# Reading a minibinder's interface with a RiboL-PSP-HEPN protein

A phenylalanine on a short strand of the target lay where the binder's first strand and its helix converged, touched by side chains from both. The target was a RiboL-PSP-HEPN domain-containing protein from Pseudomonadota, possibly just one domain of it, and the binder had 66 residues.

Target sequence: MATFVEFHEELDQLFGFYFDADMAFSMTKKYLTEIQQKQKISDSSTFMFGDGEPPGPPDQAILASLHSTTLGALKQRMSKNLSDSQRAAQAVLVFTFHIWEEKYRNSLVDKNGIALGTLDSDIMGDLRLIRNCIIHNKAIADNGVSRCKVIKHFLPGASIILTDAIMFEVIRAIRDEFSKWA

Starting binder: PDEDDLPKIVVRFDRILEDGSTSVTQITAYIDEDGEIANIKVEGDKDNVEIILVVIKGVIYVSKLL

Predicted starting complex, target first:
Amino acid sequence: MATFVEFHEELDQLFGFYFDADMAFSMTKKYLTEIQQKQKISDSSTFMFGDGEPPGPPDQAILASLHSTTLGALKQRMSKNLSDSQRAAQAVLVFTFHIWEEKYRNSLVDKNGIALGTLDSDIMGDLRLIRNCIIHNKAIADNGVSRCKVIKHFLPGASIILTDAIMFEVIRAIRDEFSKWA
Amino acid sequence: PDEDDLPKIVVRFDRILEDGSTSVTQITAYIDEDGEIANIKVEGDKDNVEIILVVIKGVIYVSKLL
Repeated sequence: MATFVEFHEELDQLFGFYFDADMAFSMTKKYLTEIQQKQKISDSSTFMFGDGEPPGPPDQAILASLHSTTLGALKQRMSKNLSDSQRAAQAVLVFTFHIWEEKYRNSLVDKNGIALGTLDSDIMGDLRLIRNCIIHNKAIADNGVSRCKVIKHFLPGASIILTDAIMFEVIRAIRDEFSKWA
Repeated sequence: PDEDDLPKIVVRFDRILEDGSTSVTQITAYIDEDGEIANIKVEGDKDNVEIILVVIKGVIYVSKLL
């Protein structure tokens, strides 16, 4: 058995993660750009990340590192609505539907502790359709998005771009849907 | 404090200079129980420390969200 308070708390943590991560990407890009301009650092300069012993000579360092990136590529993927922000948003959306389907859909109780049975929700149906595009169609909208009832921003064939506005709309719609039970 | 007992973040930065040569800096940041930088070890060109610390601070901030 699960409560709406527990569900809303998990949603706060998931969507909070997205907004905090997106802010971190934006601030990091800003500071990188400022320092790059001040010191005249080229975009081709390379960061290499590890968790232990430093790698060997420069060529071997790139091959042995856990992750490497040029400064230019790093700034590009940290740009608003680009790859880092979108991966965070997609992960949050996919996991939101996952915990709904696996934990809350069949287990929620009302304020008196009485089981509500299996719940159906237009917003969660929309999330299922969007999640399917993310997982199975490389985040390109398929024809299924035409069945979305609440989140109507995606056209078949176009990339799914989860903007801040869309993420706010999603969490608002979920809370509006279930606020009558809290 | 024994640095070998702390988790660490290692970042190397190879900066391409105007003459085509490479300026290399590596920072090892040791992370305390609160997730803050307890100590750093800097190897190489100290001119590159500032840009590497921006990257390290970004990693630390995101880790605190989890």

Every structure and every verdict on binding here came from computation, and none from measurement.

In the starting model, the binder's first strand paired with the target's strand from Thr46 to Gly50, while its helix lay along a largely hydrophobic, helical surface. All substitutions were in the binder, and each mutant was built on the best design so far, initially the starting one.

## 1. Phe13 and Val54

This mutant had tyrosine in place of Phe13, which touched target Ile41, Ser45, Thr46 and Phe47, and alanine in place of Val54, which touched target Tyr31 and Leu32. It was predicted to bind less avidly than the starting design and was dropped. Tyr13 hydrogen-bonded to target Ser45 but lost Ile41 and Thr46, and Ala54 reached only target Tyr31. Either loss of packing could have been responsible.

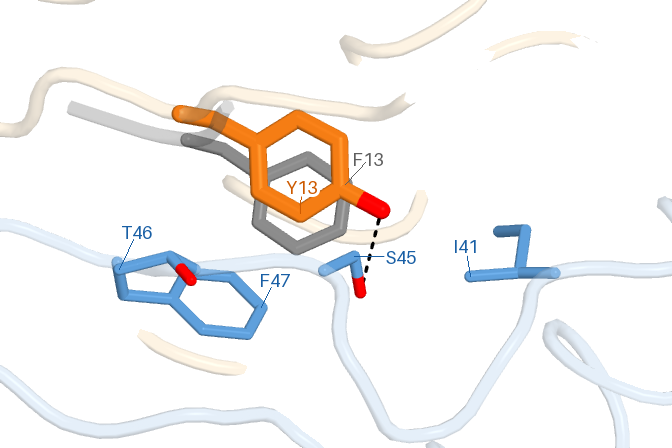
Tyrosine (orange) in place of Phe13 (gray), with target Ile41, Ser45, Thr46 and Phe47 (blue). Dashes in these pictures mark polar contacts in a single prediction; only those that persist from model to model count as bonds in the text.

## 2. Phe13

Serine went in place of Phe13, the strand residue resting on target Ile41 and Ser45 through Phe47. Against the best design so far, the mutant lost on predicted affinity. Ser13 hydrogen-bonded to the backbone of target Thr46 but packed only against Phe47. A small polar group apparently could not replace a large hydrophobic ring.

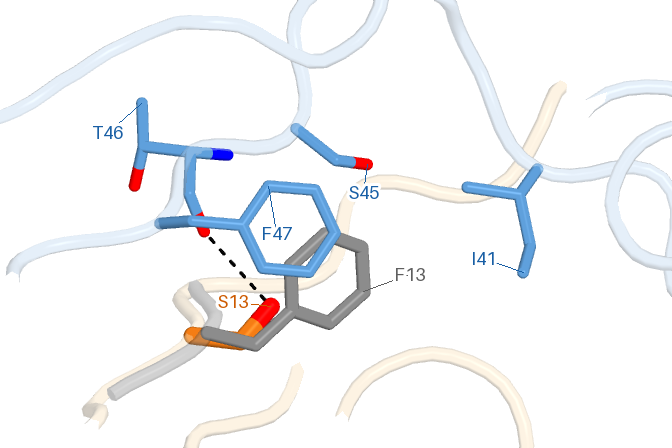
Serine in place of Phe13, with target Ile41, Ser45, Thr46 and Phe47.

## 3. Val54

Phenylalanine went in place of Val54, which faced target Tyr31 and Leu32 from the helix. In the model, this form performed worse than the best design so far. The ring added target Thr28 and Ile35, but farther along, binder Tyr61 lost target Ala24 and binder Leu65 lost target Asp20. The extra bulk may have levered the helix's end away.

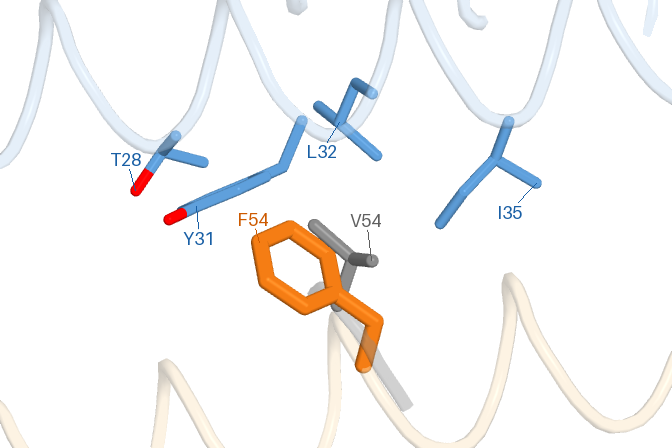
Phenylalanine in place of Val54, with target Thr28, Tyr31, Leu32 and Ile35.

## 4. Asp14 and Arg15

Glutamate went in place of Asp14, which paired with target Thr46 and touched Met48. Lysine went in place of Arg15, which touched target Ile41 and hydrogen-bonded to the Gln39 backbone. The mutant was expected to bind about as well as the best design so far and was not kept. Glu14 preserved the old contacts, while Lys15 held target Ile41 without the Gln39 bond. Conserving both charges probably made the swaps easy to absorb.

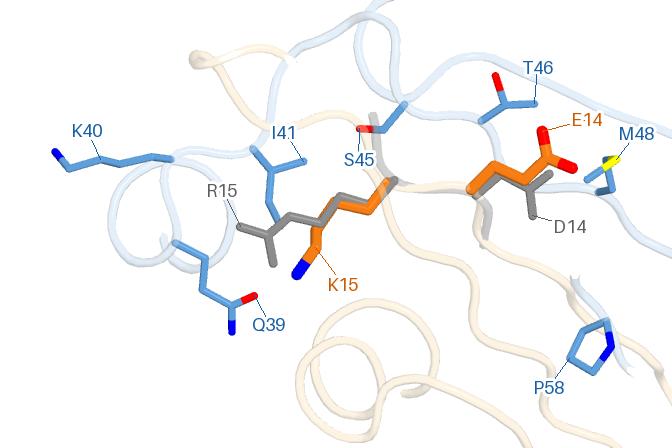
Glutamate in place of Asp14 and lysine in place of Arg15, with target Gln39, Ile41, Thr46 and Met48.

## 5. Arg15

Glutamine went in place of Arg15, the partner of target Gln39 and Ile41. The mutant lost to the best design so far on computed affinity. Gln15 kept only target Ile41, which binder Phe13 no longer touched. Lysine had also given up the hydrogen bond, without evident cost, so positive charge or side-chain length may have mattered more.

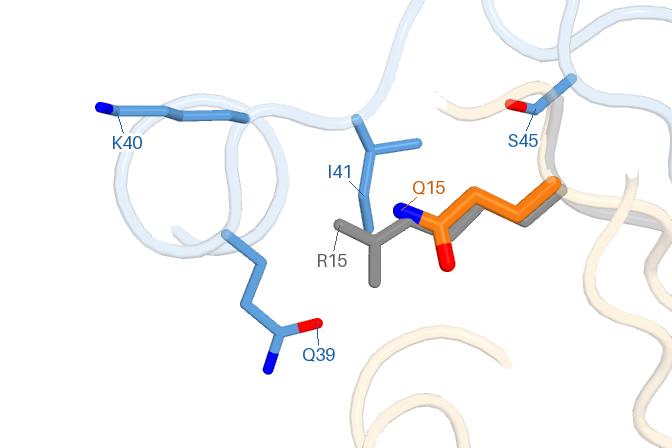
Glutamine in place of Arg15, with target Gln39, Lys40 and Ile41.

## 6. Glu50

Lysine went in place of Glu50, a helix residue that leaned on target Ile35 and formed a salt bridge with Lys38. This form was predicted to perform on a par with the best design so far, which was retained. Lys50 still touched target Ile35, but the bridge was gone. Exposed salt bridges often contribute little, because water competes for both partners, and that may have applied here.

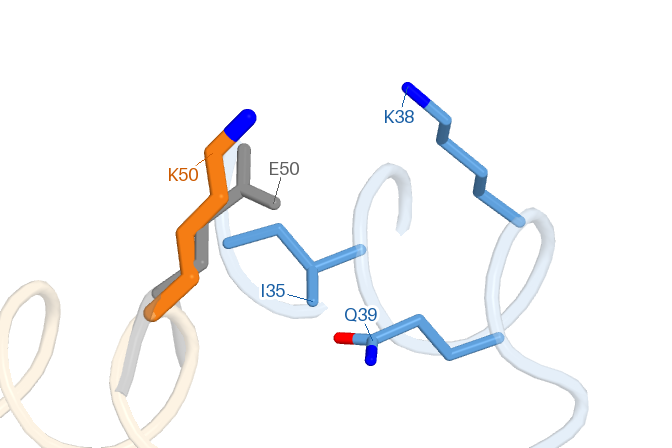
Lysine in place of Glu50, with target Ile35, Lys38 and Gln39.

## 7. Ile9 and Glu50

Threonine went in place of Ile9, which grazed target Gly50, and isoleucine in place of binder Glu50, which met target Ile35 and Lys38. The mutant was expected to bind about as avidly as the best design so far and was set aside. Thr9 stayed marginal and Ile50 touched target Ile35, again suggesting a dispensable salt bridge.

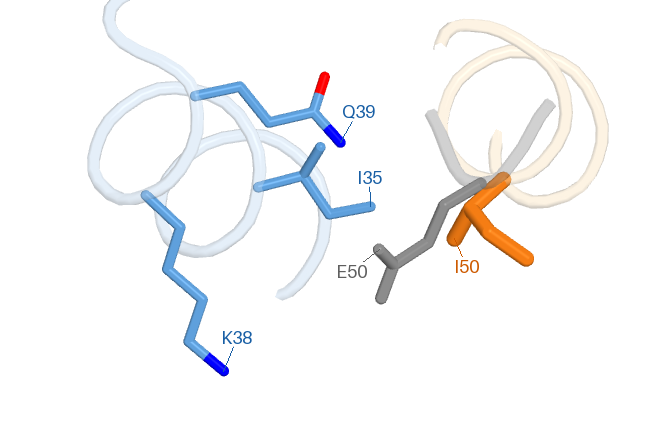
Isoleucine in place of Glu50, with target Ile35, Lys38 and Gln39.

## 8. Val11 and Val54

Tyrosine went in place of Val11, which rested on target Phe49, and alanine in place of Val54, the neighbour of target Tyr31 and Leu32. Against the best design so far, the mutant lost heavily on predicted affinity. Tyr11 reached target Phe47 and Phe49, while binder Ile51 lost the former and binder Val55 the latter. The tyrosine may have crowded the helix off these rings, although Ala54, which lost target Leu32, could have contributed.

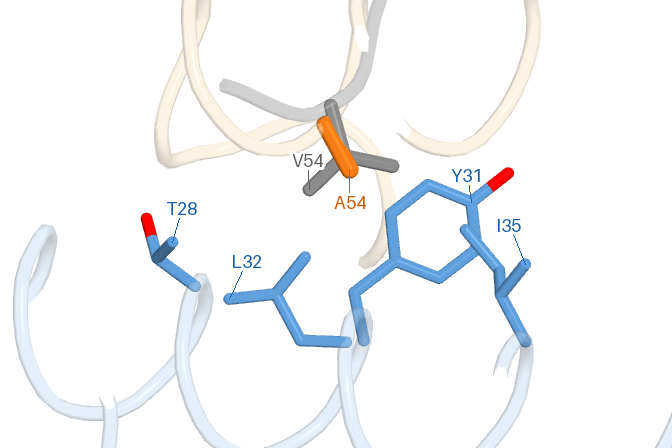
Alanine in place of Val54, with target Tyr31 and Leu32.

## 9. Arg12 and Leu66

Glutamine went in place of Arg12, which paired with target Met48, touched Pro58 and hydrogen-bonded to the Gly56 backbone. Phenylalanine went in place of Leu66, which touched target Phe17. As modelled, this form performed on a par with the best design so far and was not adopted. Gln12 kept the strand pairing and engaged target Leu63, perhaps offsetting its lost loop contacts, while Phe66 stayed on target Phe17.

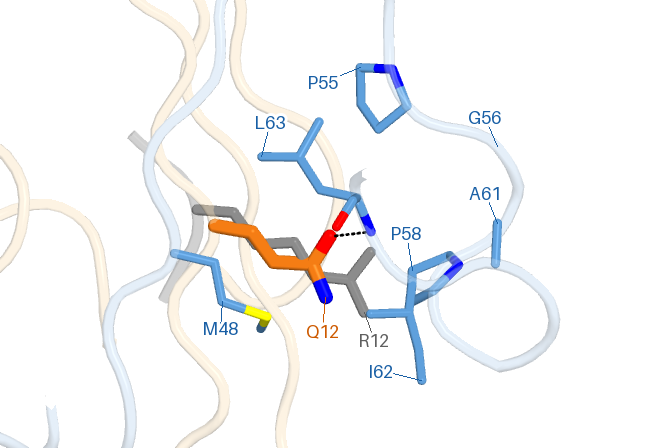
Glutamine in place of Arg12, with target Met48, Gly56, Pro58 and Leu63.

## 10. Ile52 and Val54

Tryptophan went in place of Ile52, which brushed target Phe47, and glutamine in place of Val54, which met target Tyr31 and Leu32. The mutant was predicted to bind far less avidly than the best design so far. It could not be placed reliably on the target, so no contacts explained the result. Tryptophan's bulk and glutamine's polarity were both plausible causes.

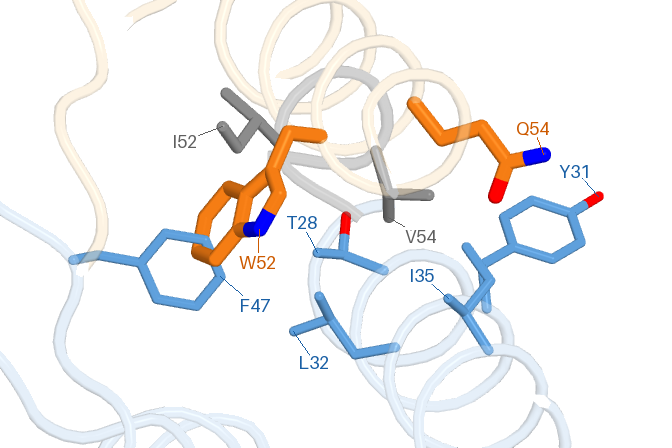
Tryptophan in place of Ile52 and glutamine in place of Val54, overlaid on the earlier pose, with target Tyr31, Leu32 and Phe47.

## 11. Phe13 and Arg15

Methionine went in place of Phe13, which spanned target Ile41 and Ser45 through Phe47, and phenylalanine in place of Arg15, which met target Gln39 and Ile41. The mutant lost on computed affinity to the best design so far. Met13 touched only target Phe47, and Phe15 only target Ile41. New backbone bonds from binder Ile16 to target Ser42 seemingly could not make up for the missing ring at 13, the missing charge at 15, or both.

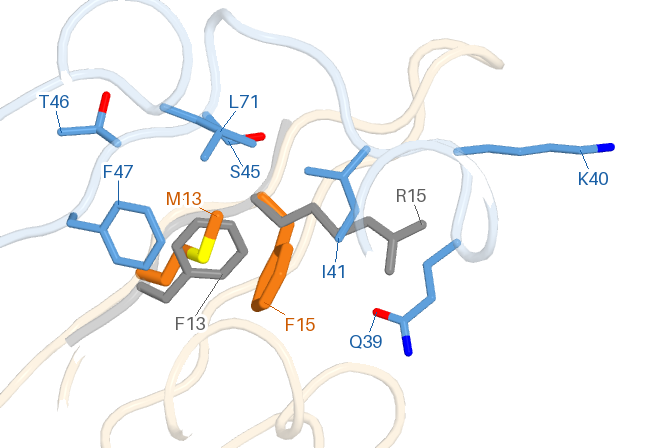
Methionine in place of Phe13 and phenylalanine in place of Arg15, with target Gln39, Ile41 and Phe47.

## 12. Arg15 and Glu43

Lysine went in place of Arg15, beside target Gln39 and Ile41, and isoleucine in place of Glu43, a third-strand residue with no consistent target contact. This form was predicted to perform better than the best design so far, and both substitutions were carried forward. Lys15 kept target Ile41, Ile43 reached target Pro58, and binder Ile16 gained backbone bonds to target Ser42, though some packing by binder Phe13 and Ile51 was lost. The earlier tie involving Lys15 hinted that the hydrophobic Ile43 helped, but neither substitution was tested alone.

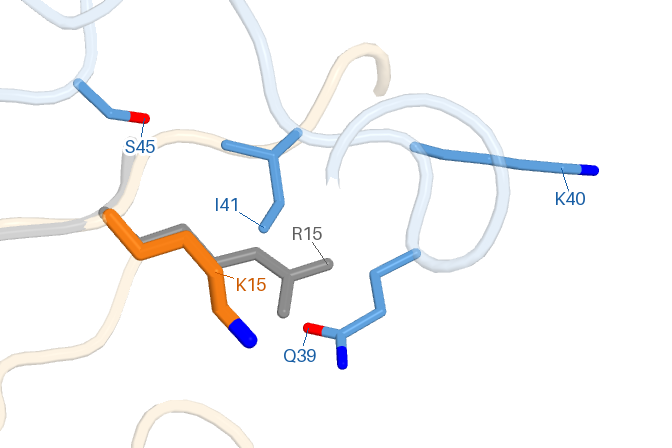
Lysine in place of Arg15, with target Gln39, Lys40 and Ile41.

## 13. Glu50

Methionine went in place of Glu50, which now touched only target Ile35. The mutant was expected to bind far less avidly than the best design so far, and it yielded no trustworthy complex. The result went unexplained, since lysine and isoleucine had been tolerated here, albeit in the starting design.

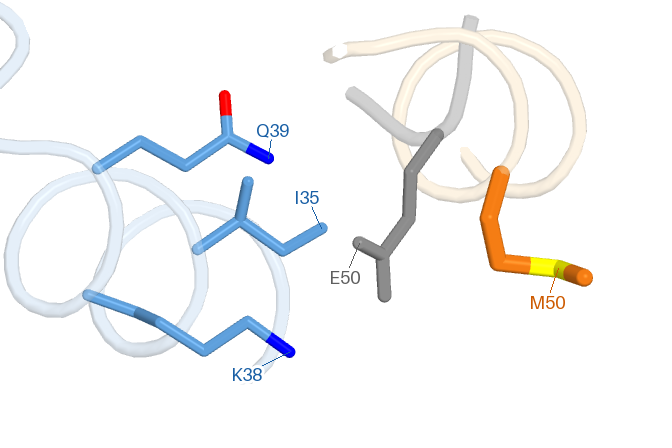
Methionine in place of Glu50, overlaid on the earlier pose, with target Ile35, Lys38 and Gln39.

## 14. Val10 and Gln26

Lysine went in place of Val10, which paired with target Gly50 and touched Gly52 and Leu63. Arginine went in place of Gln26, which met target Pro54 from the second strand. The mutant tied with the best design so far on predicted affinity and was not kept. Lys10 retained the pairing and formed a salt bridge with target Glu53, while Arg26 stayed on target Pro54. Binder Lys41 lost its own bridge to that glutamate, so one may simply have replaced the other. Binder Ile43 also left target Pro58.

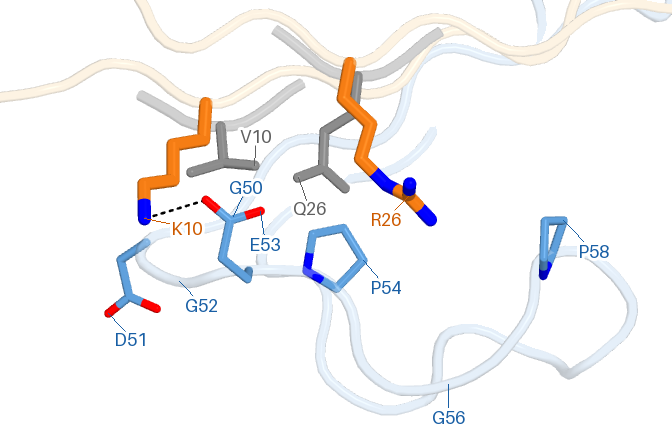
Lysine in place of Val10 and arginine in place of Gln26, with target Gly50, Glu53 and Pro54.

## 15. Arg12 and Ile43

Lysine went in place of Arg12, which paired with target Met48 and now hydrogen-bonded to the Pro58 and Ala61 backbones. Methionine went in place of Ile43, which touched target Pro58. In the prediction, this form performed far worse than the best design so far, with no dependable binding arrangement. Both substitutions faced the same target loop and may have loosened the hold on it, but their effects could not be separated.

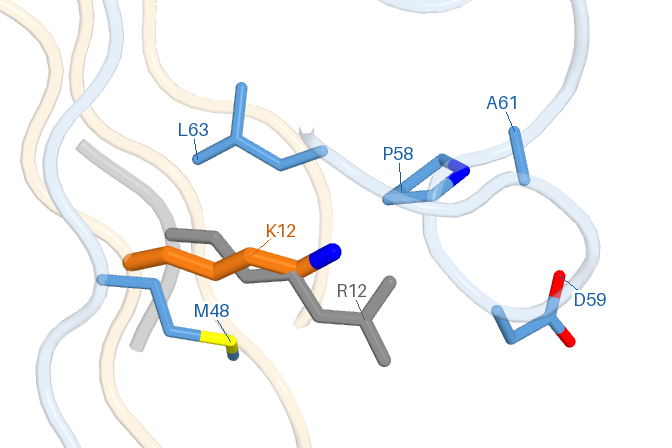
Lysine in place of Arg12, overlaid on the earlier pose, with target Met48, Pro58 and Ala61.

## 16. Gly58

Phenylalanine went in place of Gly58, a helix residue that scarcely reached target Thr28. The mutant was predicted to bind more avidly than the best design so far and replaced it. The ring settled against target Ala24, Phe25, Thr28 and Met78, probably filling a largely hydrophobic hollow that glycine had left empty. Replacing a flexible glycine may also have steadied the helix.

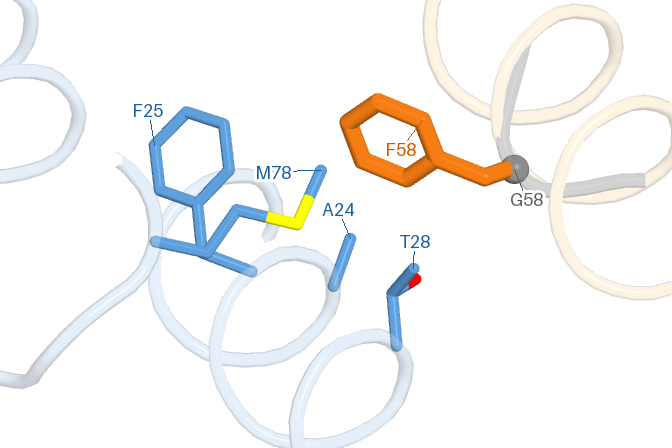
Phenylalanine in place of Gly58, with target Ala24, Phe25, Thr28 and Met78.

## 17. Val10 and Ile16

Isoleucine went in place of Val10, paired with target Gly50, and glutamine in place of Ile16, which touched target Ser44 and bonded through its backbone to Ser42 and Ser45. Against the best design so far, the mutant tied on computed affinity and was not adopted. Ile10 kept the pairing, Gln16 held only target Ser45, and binder Leu17 and Glu18 lost their contacts. Small gains, including binder Ile51 against target Ile41, may have compensated.

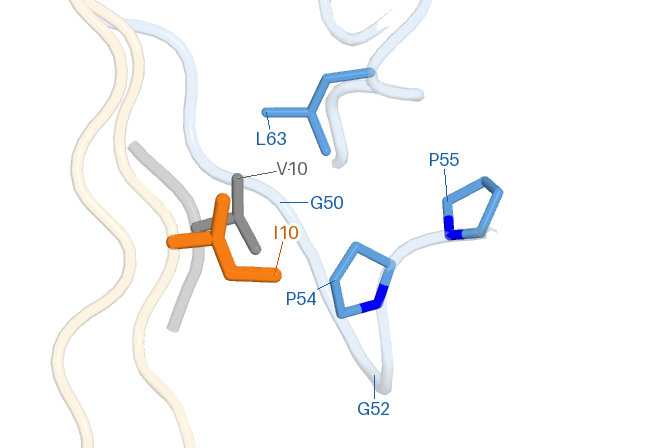
Isoleucine in place of Val10, with target Gly50, Gly52 and Leu63.

## What the predictions favored

The best design overall carried lysine in place of Arg15, isoleucine in place of Glu43 and phenylalanine in place of Gly58, and its interface was predicted with confidence.

Final binder: PDEDDLPKIVVRFDKILEDGSTSVTQITAYIDEDGEIANIKVIGDKDNVEIILVVIKFVIYVSKLL

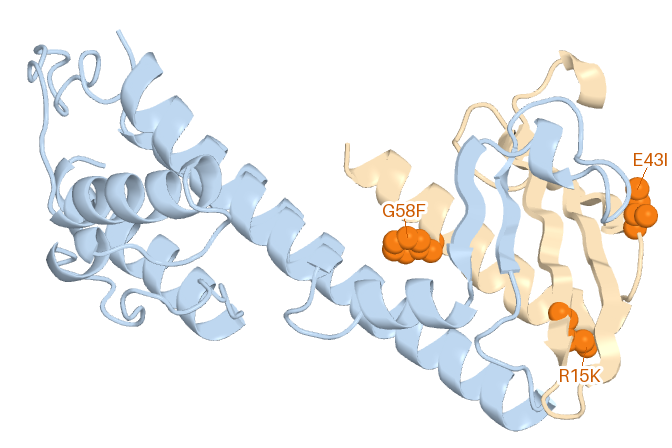
The final complex, with the target pale blue, the binder pale orange and side chains that differ from the start as orange spheres.

The predictions favored a binder strand whose backbone at positions 10, 12 and 14 paired with target Gly50, Met48 and Thr46. Along it, they preferred a compact valine at 11 against target Phe49, phenylalanine at 13 against target Phe47, and a long, positive side chain at 15 beside target Ile41. Isoleucine at binder position 43 accompanied a gain, though it made no steady contact in the final model.

On the binder's helix, they favored hydrophobic side chains sized to the available space: aliphatic Ile51, Val54 and Val55, a ring at 58 for the surface around target Phe25 and Met78, and Tyr61, Leu65 and Leu66 in contact at the far end.

The predictions argued against a small polar residue at binder position 13, a neutral one at 15 and a bulky one at 54. Methionine at 50 also fared badly, as did double mutants with large rings at 11 or 52, or with lysine at 12 and methionine at 43. Making or breaking peripheral salt bridges changed little, whereas the one predicted gain traceable to a single substitution came from putting a hydrophobic ring where the target had room for it.